Improving a minibinder against Megasphaera thioredoxin

The target is thioredoxin from Megasphaera: MAVVSIDSDADFSVKVLRQPGIVIADFWAPWCEPCKMVHSEISQAAANFGDAVKVVRINVDTMRNVAEKYEIMAVPTLLFFKDGKPLKRIIGYASQAEISKFLASVVAENKAAGFDNKNIGMI

The starting binder is: QYRYRFNAYNGRNMPTALPPPRTYKDAIKDMKRAYRLYKKTKDPDEKAFWKHLAKALLEHAKKLKSQ

The two are predicted to dock like this:
């Protein structure tokens, strides 16, 4: 699964705010050495969830309006979104295990809600 | 052996703060934002980060005012 970079406010709206399901927003900067390490942890965690989890990368130097709106004052920072709403913020390093544990809890809740809708027989 | 500063509260790598504001006014604005986040945040590690950042921004503002 390719990781998507966010290059404009409109791109953020489409790929995060209007993206159904779970999106991990990876806030980073070119001057941030540990950001590369955290991106690897995020990518590994998300790969175990297939299409249920999307990952976007947001450069705080070029996406200043988004960074200000979501109060990003340090990097790396991870924001987790579900159906366009922020769920959780992790400031600093996060391991694959920590990220996976949170994703598993959110995916389990989302799957249960989806089963209820599908089991109603909406076809 | 190098460790990032924020994680000194929990042993995790400390995040790097965004470059500090260049003016006293903006430094105070960001300090107040960090303090508000400190007050509203429930997670202890994140709360500690906001407190530390607010203190660092206040010290930075003092330096700018004394220049």
């Amino acid at each position: 699964m390719a990781v998507v970079s966010i290059d404009s406010d409109a791109d953020f709206s489409v790929k995060v705010l209007r993206q159904p399901g779970i999106v991990i927003a990876d806030f980073w900067a070119p001057w941030c050495e540990p950001c590369k390490m955290v991106h690897s942890e995020i990518s590994q965690a998300a790969a175990n969830f297939g299409d249920a989890v999307k990952v976007v990368r947001i450069n705080v130097d070029t996406m200043r309006n988004v960074a200000e709106k979501y109060e990003i004052m340090a990097v790396p920072t991870l924001l987790f979104f579900k159906d366009g709403k922020p769920l959780k913020r992790i400031i600093g390093y996060a391991s694959q295990a920590e990220i996976s544990k949170f994703l598993a809890s959110v995916v389990a809740e989302n799957k249960a809600a989806g089963f209820d809708n599908k089991n109603i027989g909406m076809i | 052996q190098y460790r990032y500063r924020f994680n000194a509260y929990n042993g995790r790598n400390m995040p790097t703060a965004l470059p500090p504001p260049r003016t006293y006014k903006d430094a105070i604005k960001d300090m107040k934002r960090a303090y508000r986040l400190y007050k509203k945040t429930k997670d202890p590690d994140e709360k500690a980060f906001w407190k530390h950042l607010a203190k660092a921004l206040l010290e930075h503002a003092k330096k700018l005012k004394s220049q």

All structures and outcomes here are computed predictions, and none has been tested experimentally.

The first variant, L37I+F49L, is expected to hurt. In the starting binder, L37 on helix 1 rests against target E71, and F49 on helix 2 covers target A74 and I91. The variant cannot be placed reliably on the target, so whether the new branching at 37 or the lost ring at 49 matters remains open.

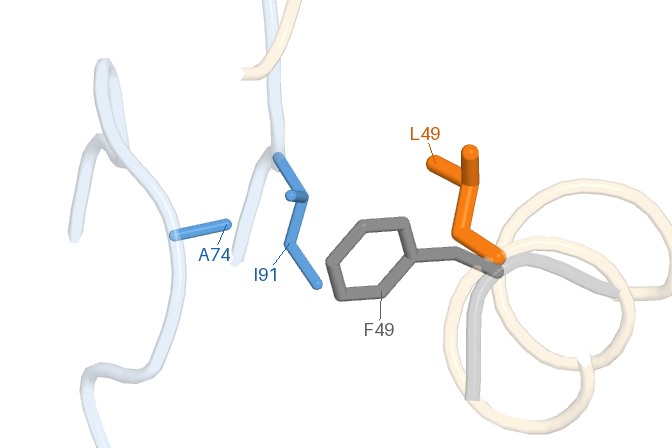
F49L beside target A74 and I91, with the old side chain gray, the new one orange and target residues blue. Only one of the repeated predictions is pictured each time, with dashes for its possible hydrogen bonds; a bond that most other predictions lack is treated as absent in the text.

N13F+P15L has a neutral predicted effect. Position 13, on the binder's second strand, loses its contact with target Y93, while leucine at loop position 15 keeps proline's place against target I91 and G92. Binder M14 gains a backbone hydrogen bond to Y93, which may offset the loss.

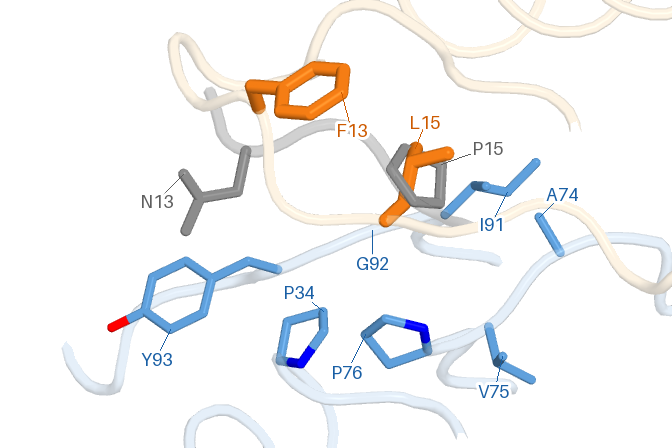
P15L and N13F near target P34, I91, G92 and Y93.

For A34Y+R36T, the predicted effect is strongly negative. In helix 1, A34 only grazes target M73, and R36 forms a salt bridge with target E71. Tyrosine may be too bulky, and threonine cannot pair with a charge, but without a dependable model of the complex these remain guesses.

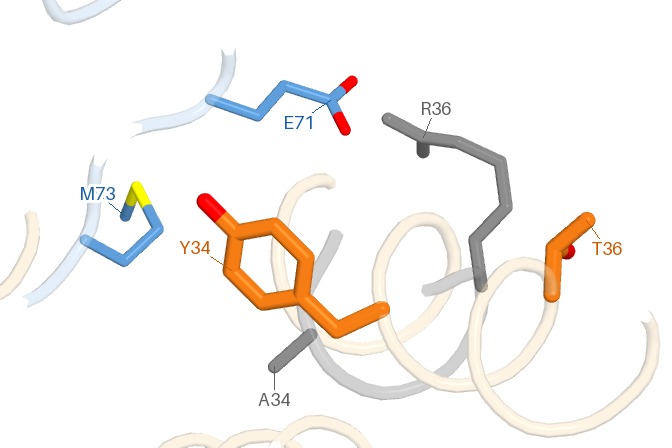
A34Y and R36T with target E71 and M73.

R12N+P15F is expected to make little difference. Strand residue 12 gives up its salt bridge with target E98, and F15 lies against target A74 and G92 as the binder repositions. Binder M14 again bonds to the backbone of target Y93, perhaps compensating.

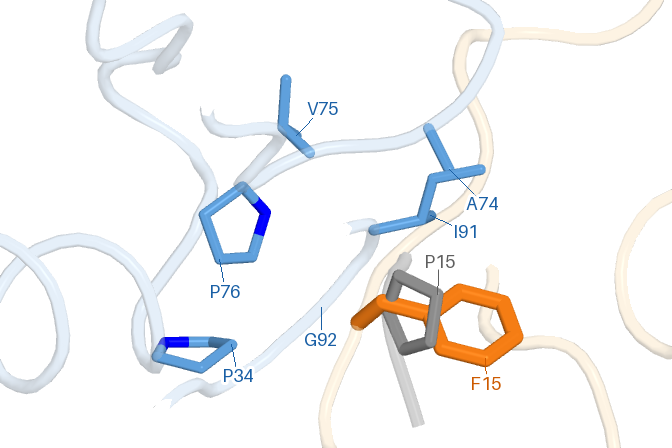
P15F among target A74, V75, I91 and G92.

R33E+L37I is expected to hurt badly. Binder R33 pairs with target E68 and leans on E71 and M73, so glutamate could bring like charges together. No trustworthy pose emerges, however, and L37I has already appeared in an unfavorable variant, so the charge reversal cannot be singled out.

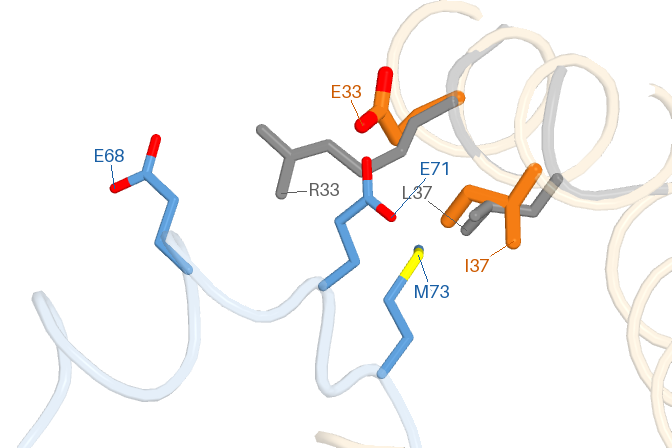
R33E and L37I facing target E68, E71 and M73.

The predicted effect of R33N+L53W is negative. Asparagine lacks the charge that pairs with target E68, and tryptophan adds bulk where L53, on helix 2, meets target M73. Either could disturb the fit, but the modelled complex is too uncertain to tell.

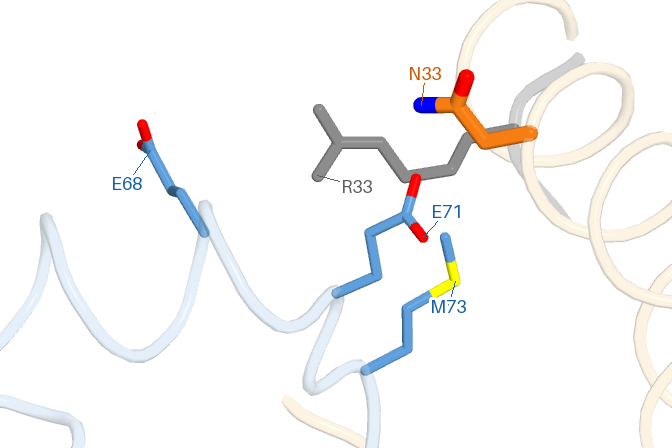
R33N near target E68, E71 and M73.

With E46D, no real change is predicted. The shorter acid on helix 2 loses the salt bridge to target R89 but still touches target I91, suggesting that this charge pair contributes little. The starting design remains the current lead.

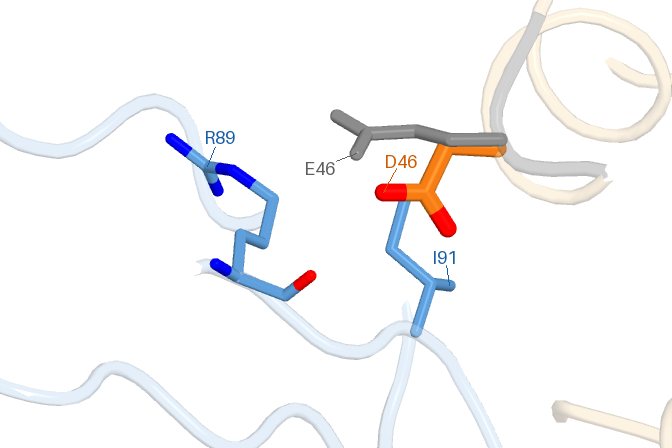
E46D beside target R89 and I91.

P15Y+L18F is expected to help, and becomes the current lead. The binder's loop settles differently: Y15 leaves proline's site at target I91 and G92 to lie against W31 and P34, and takes over the backbone hydrogen bond to target V75 from binder T16. Binder N13 now bonds to the backbone of target Y93. F18 only brushes target E68 and I72, whereas leucine sat against V60, M73 and A74. The gain plausibly comes from the new arrangement, with tyrosine's ring covering a nonpolar patch, though neither mutation is tested alone.

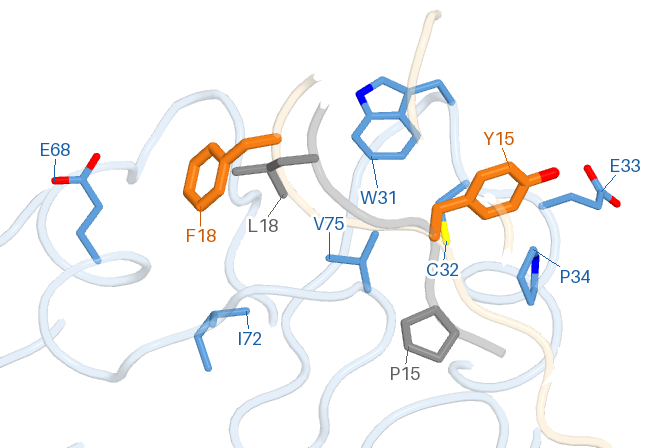
P15Y and L18F, with the old binder laid onto the new pose, near target W31, P34, E68, I72 and V75.

Q1Y+F49M comes out about even in the predictions. The binder's first residue loses a glancing contact with target W31. Methionine at 49 keeps target I91 but not A74, so a flexible nonpolar side chain seems an adequate substitute here.

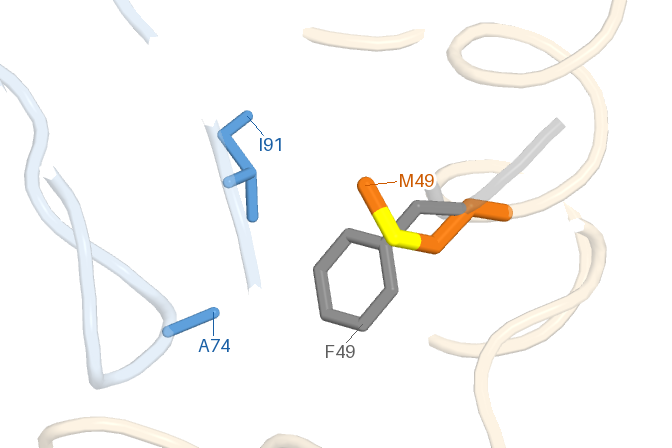
F49M with target A74 and I91.

R3P+E46M is expected neither to help nor to hurt. Proline near the binder's N-terminus gives up arginine's contact with target W31 and its salt bridge with D61, while M46 exchanges target R89 for I91. Binder R33 regains its pairing with target E68, so the losses may be minor or offset.

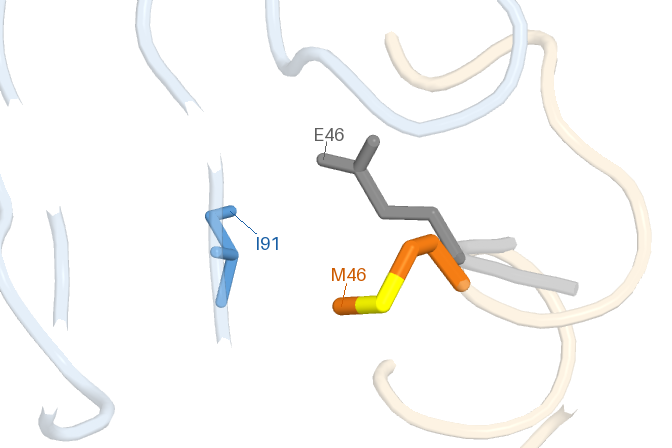
E46M next to target I91, with the old binder laid onto the new pose.

F18L+F49M has a negative predicted effect. L18 nestles among target W31, V60, I72, M73, A74 and V75, and the loop slips back toward its starting arrangement, with binder T16 bonded to V75 and binder R12 losing its hold on target G92 and Y93. Since F49M was tolerated before, F18L is the likelier cause. A snugger fit for one residue can apparently cost the loop a better placement.

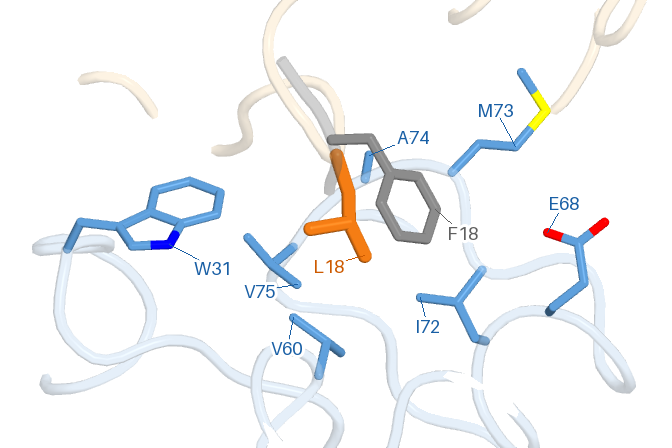
F18L among target W31, V60, I72, M73, A74 and V75.

For N13P, the predicted effect is positive, making it the current lead. Proline keeps asparagine's contact with target P34 and the backbone hydrogen bond to target Y93, and adds contact with Y93 through its nonpolar ring. Its rigidity may also hold the strand in a shape that suits the target.

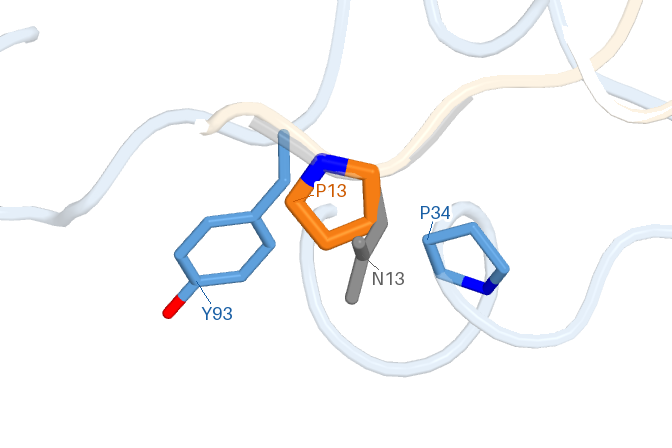
N13P between target P34 and Y93.

F6Q+D45E leaves the prediction essentially unchanged. Neither loop position 6 nor helix position 45 engages the target consistently, before or after, which fits the lack of effect.

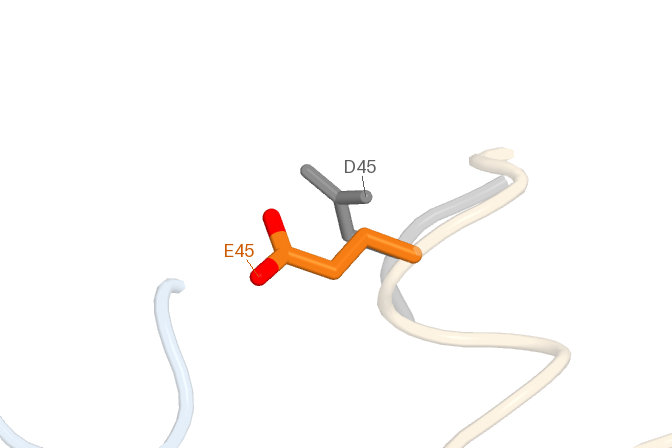
D45E, with no target residue close enough to be drawn.

F49I+L53Q is expected to hurt. On helix 2, F49 spans target M73, A74 and I91, but isoleucine reaches only I91. Polar Q53 loses leucine's contact with M73. Both mutations uncover the methionine, a likely reason for the decline.

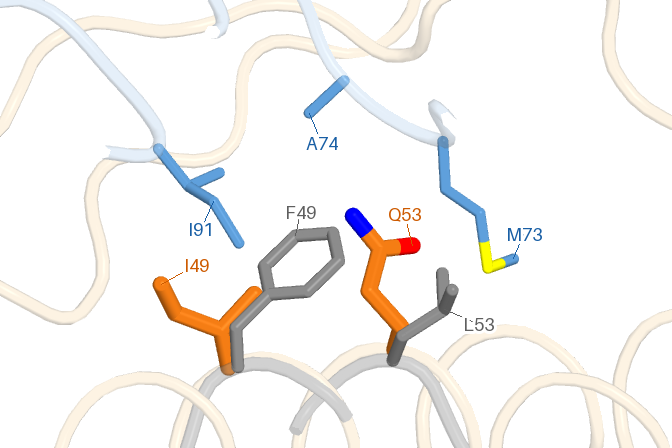
F49I and L53Q opposite target M73, A74 and I91.

F6Q+M14Y is expected to help and is carried forward as the current lead. Strand residue 14 moves from target I91 and G92 to A74, a small side chain that leaves room for a ring, and binder R33 and A34 close in on target M73. Q6 only skims target E33 and P34. Because F6Q made no apparent difference earlier, M14Y probably supplies the benefit.

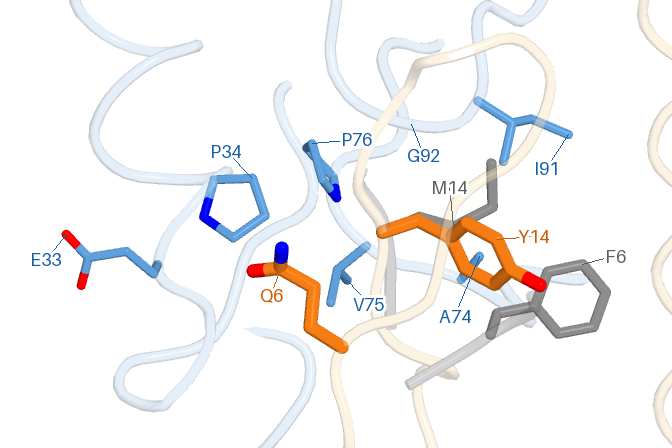
M14Y and F6Q with target E33, P34, A74, I91 and G92.

P13W+E46Y has a large negative predicted effect. W13 keeps the backbone bond to target Y93 but loses proline's nonpolar contact with it. Y46 touches target R89 and I91 without a salt bridge, and binder D43 loses its pairing with target K88. Earlier variants tolerated losing these salt bridges, so added bulk is a suspect, although the contacts do not explain so large a drop.

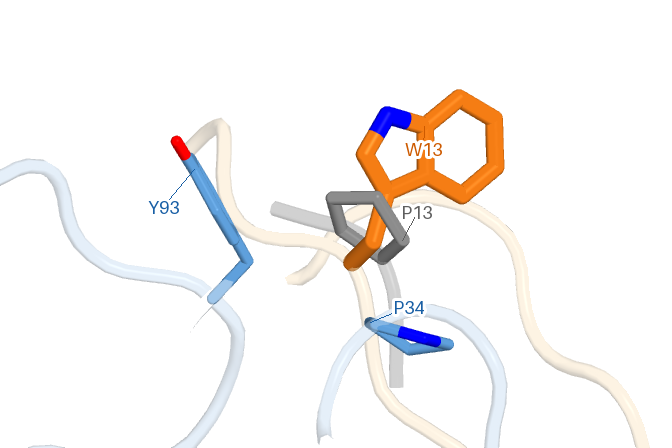
P13W beside target P34 and Y93.

R12Q+Y15P is expected to hurt severely. Q12 loses the salt bridge to target E98. P15 abandons tyrosine's site on target W31, C32 and P34 and, lacking an amide hydrogen, no longer bonds to the backbone of V75. Binder P13 also loses its bond to target Y93. Losing R12 was tolerated in the starting design, which points toward Y15P without proving it.

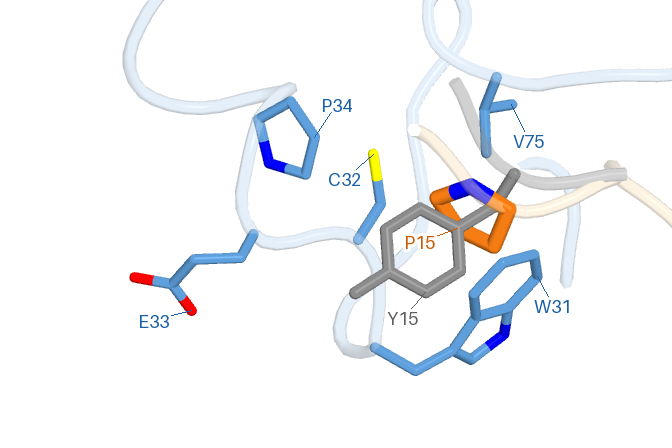
Y15P near target W31, C32, P34 and V75.

The predicted effect of D30Y+W50Y is positive, and this variant becomes the current lead. Position 30 on helix 1 stays at the fringe of target M73. On helix 2, the smaller Y50 keeps target I91 but releases M73 and R89, while binder E46 trades its salt bridge with R89 for a hydrogen bond to that residue's backbone. These contacts offer no clear explanation for the gain.

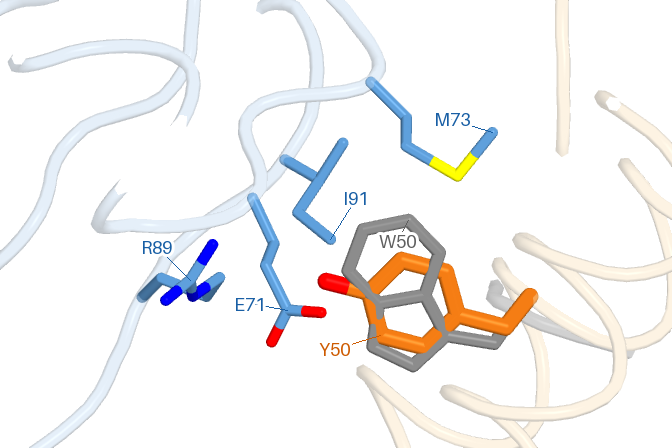
W50Y with target E71, M73, R89 and I91.

P13S+R33E is predicted to be roughly neutral and is not kept. S13 retains the contact with target P34 and the backbone bond to Y93. Binder E33 loses the salt bridge to target E68 and sits near the like-charged E71, yet still touches M73, while binder E46 pairs with target R89 again. This lead thus tolerates the charge reversal, which casts more suspicion on L37I in the earlier pairing.

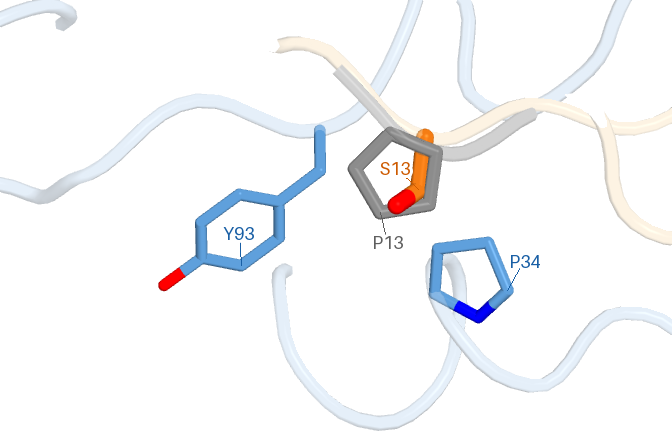
P13S next to target P34 and Y93.

The best design carries F6Q+N13P+M14Y+P15Y+L18F+D30Y+W50Y. It has a confidently modelled interface and is predicted to be far better than the start: QYRYRQNAYNGRPYYTAFPPPRTYKDAIKYMKRAYRLYKKTKDPDEKAFYKHLAKALLEHAKKLKSQ

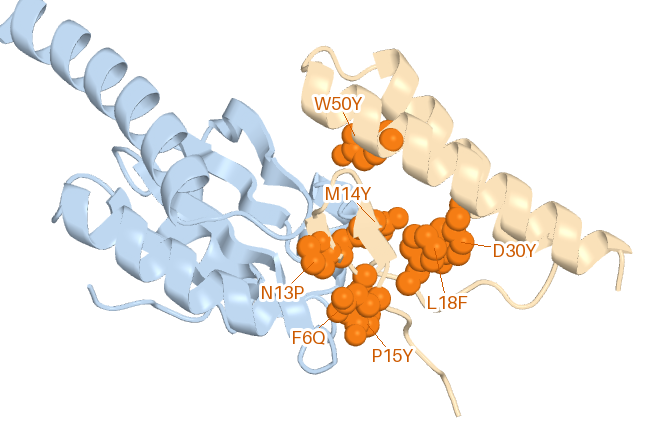
The whole final complex, with the target pale blue, the binder pale orange and side chains that differ from the start as orange spheres.

The predictions favor a binder whose strand and loop make backbone hydrogen bonds to target Y93, V75 and M73, here through positions 13, 15 and 17. Around these bonds, they favor compact proline at 13 against target P34 and Y93, tyrosine at 14 over A74, and tyrosine at 15 across W31, C32 and P34. Phenylalanine at 18 appears to support this arrangement better than leucine.

On the helices, the models favor nonpolar cover for target M73 and I91: alanine at 34, leucine at 37 and 53, phenylalanine or methionine at 49, and tyrosine at 50, which arrived together with Y30. Salt bridges from binder R12, R33, K40 and D43 reach target E98, E68, E71 and K88, but those that were removed often cost little, so they seem secondary.

The predictions argue against returning to proline at 15 or leucine at 18, against isoleucine at 37, and against trimming 49 to leucine or isoleucine. They also disfavor glutamine at 53 and bulky replacements such as W13, Y34, Y46 and W53. All of these were tried in pairs, so each warning is tentative.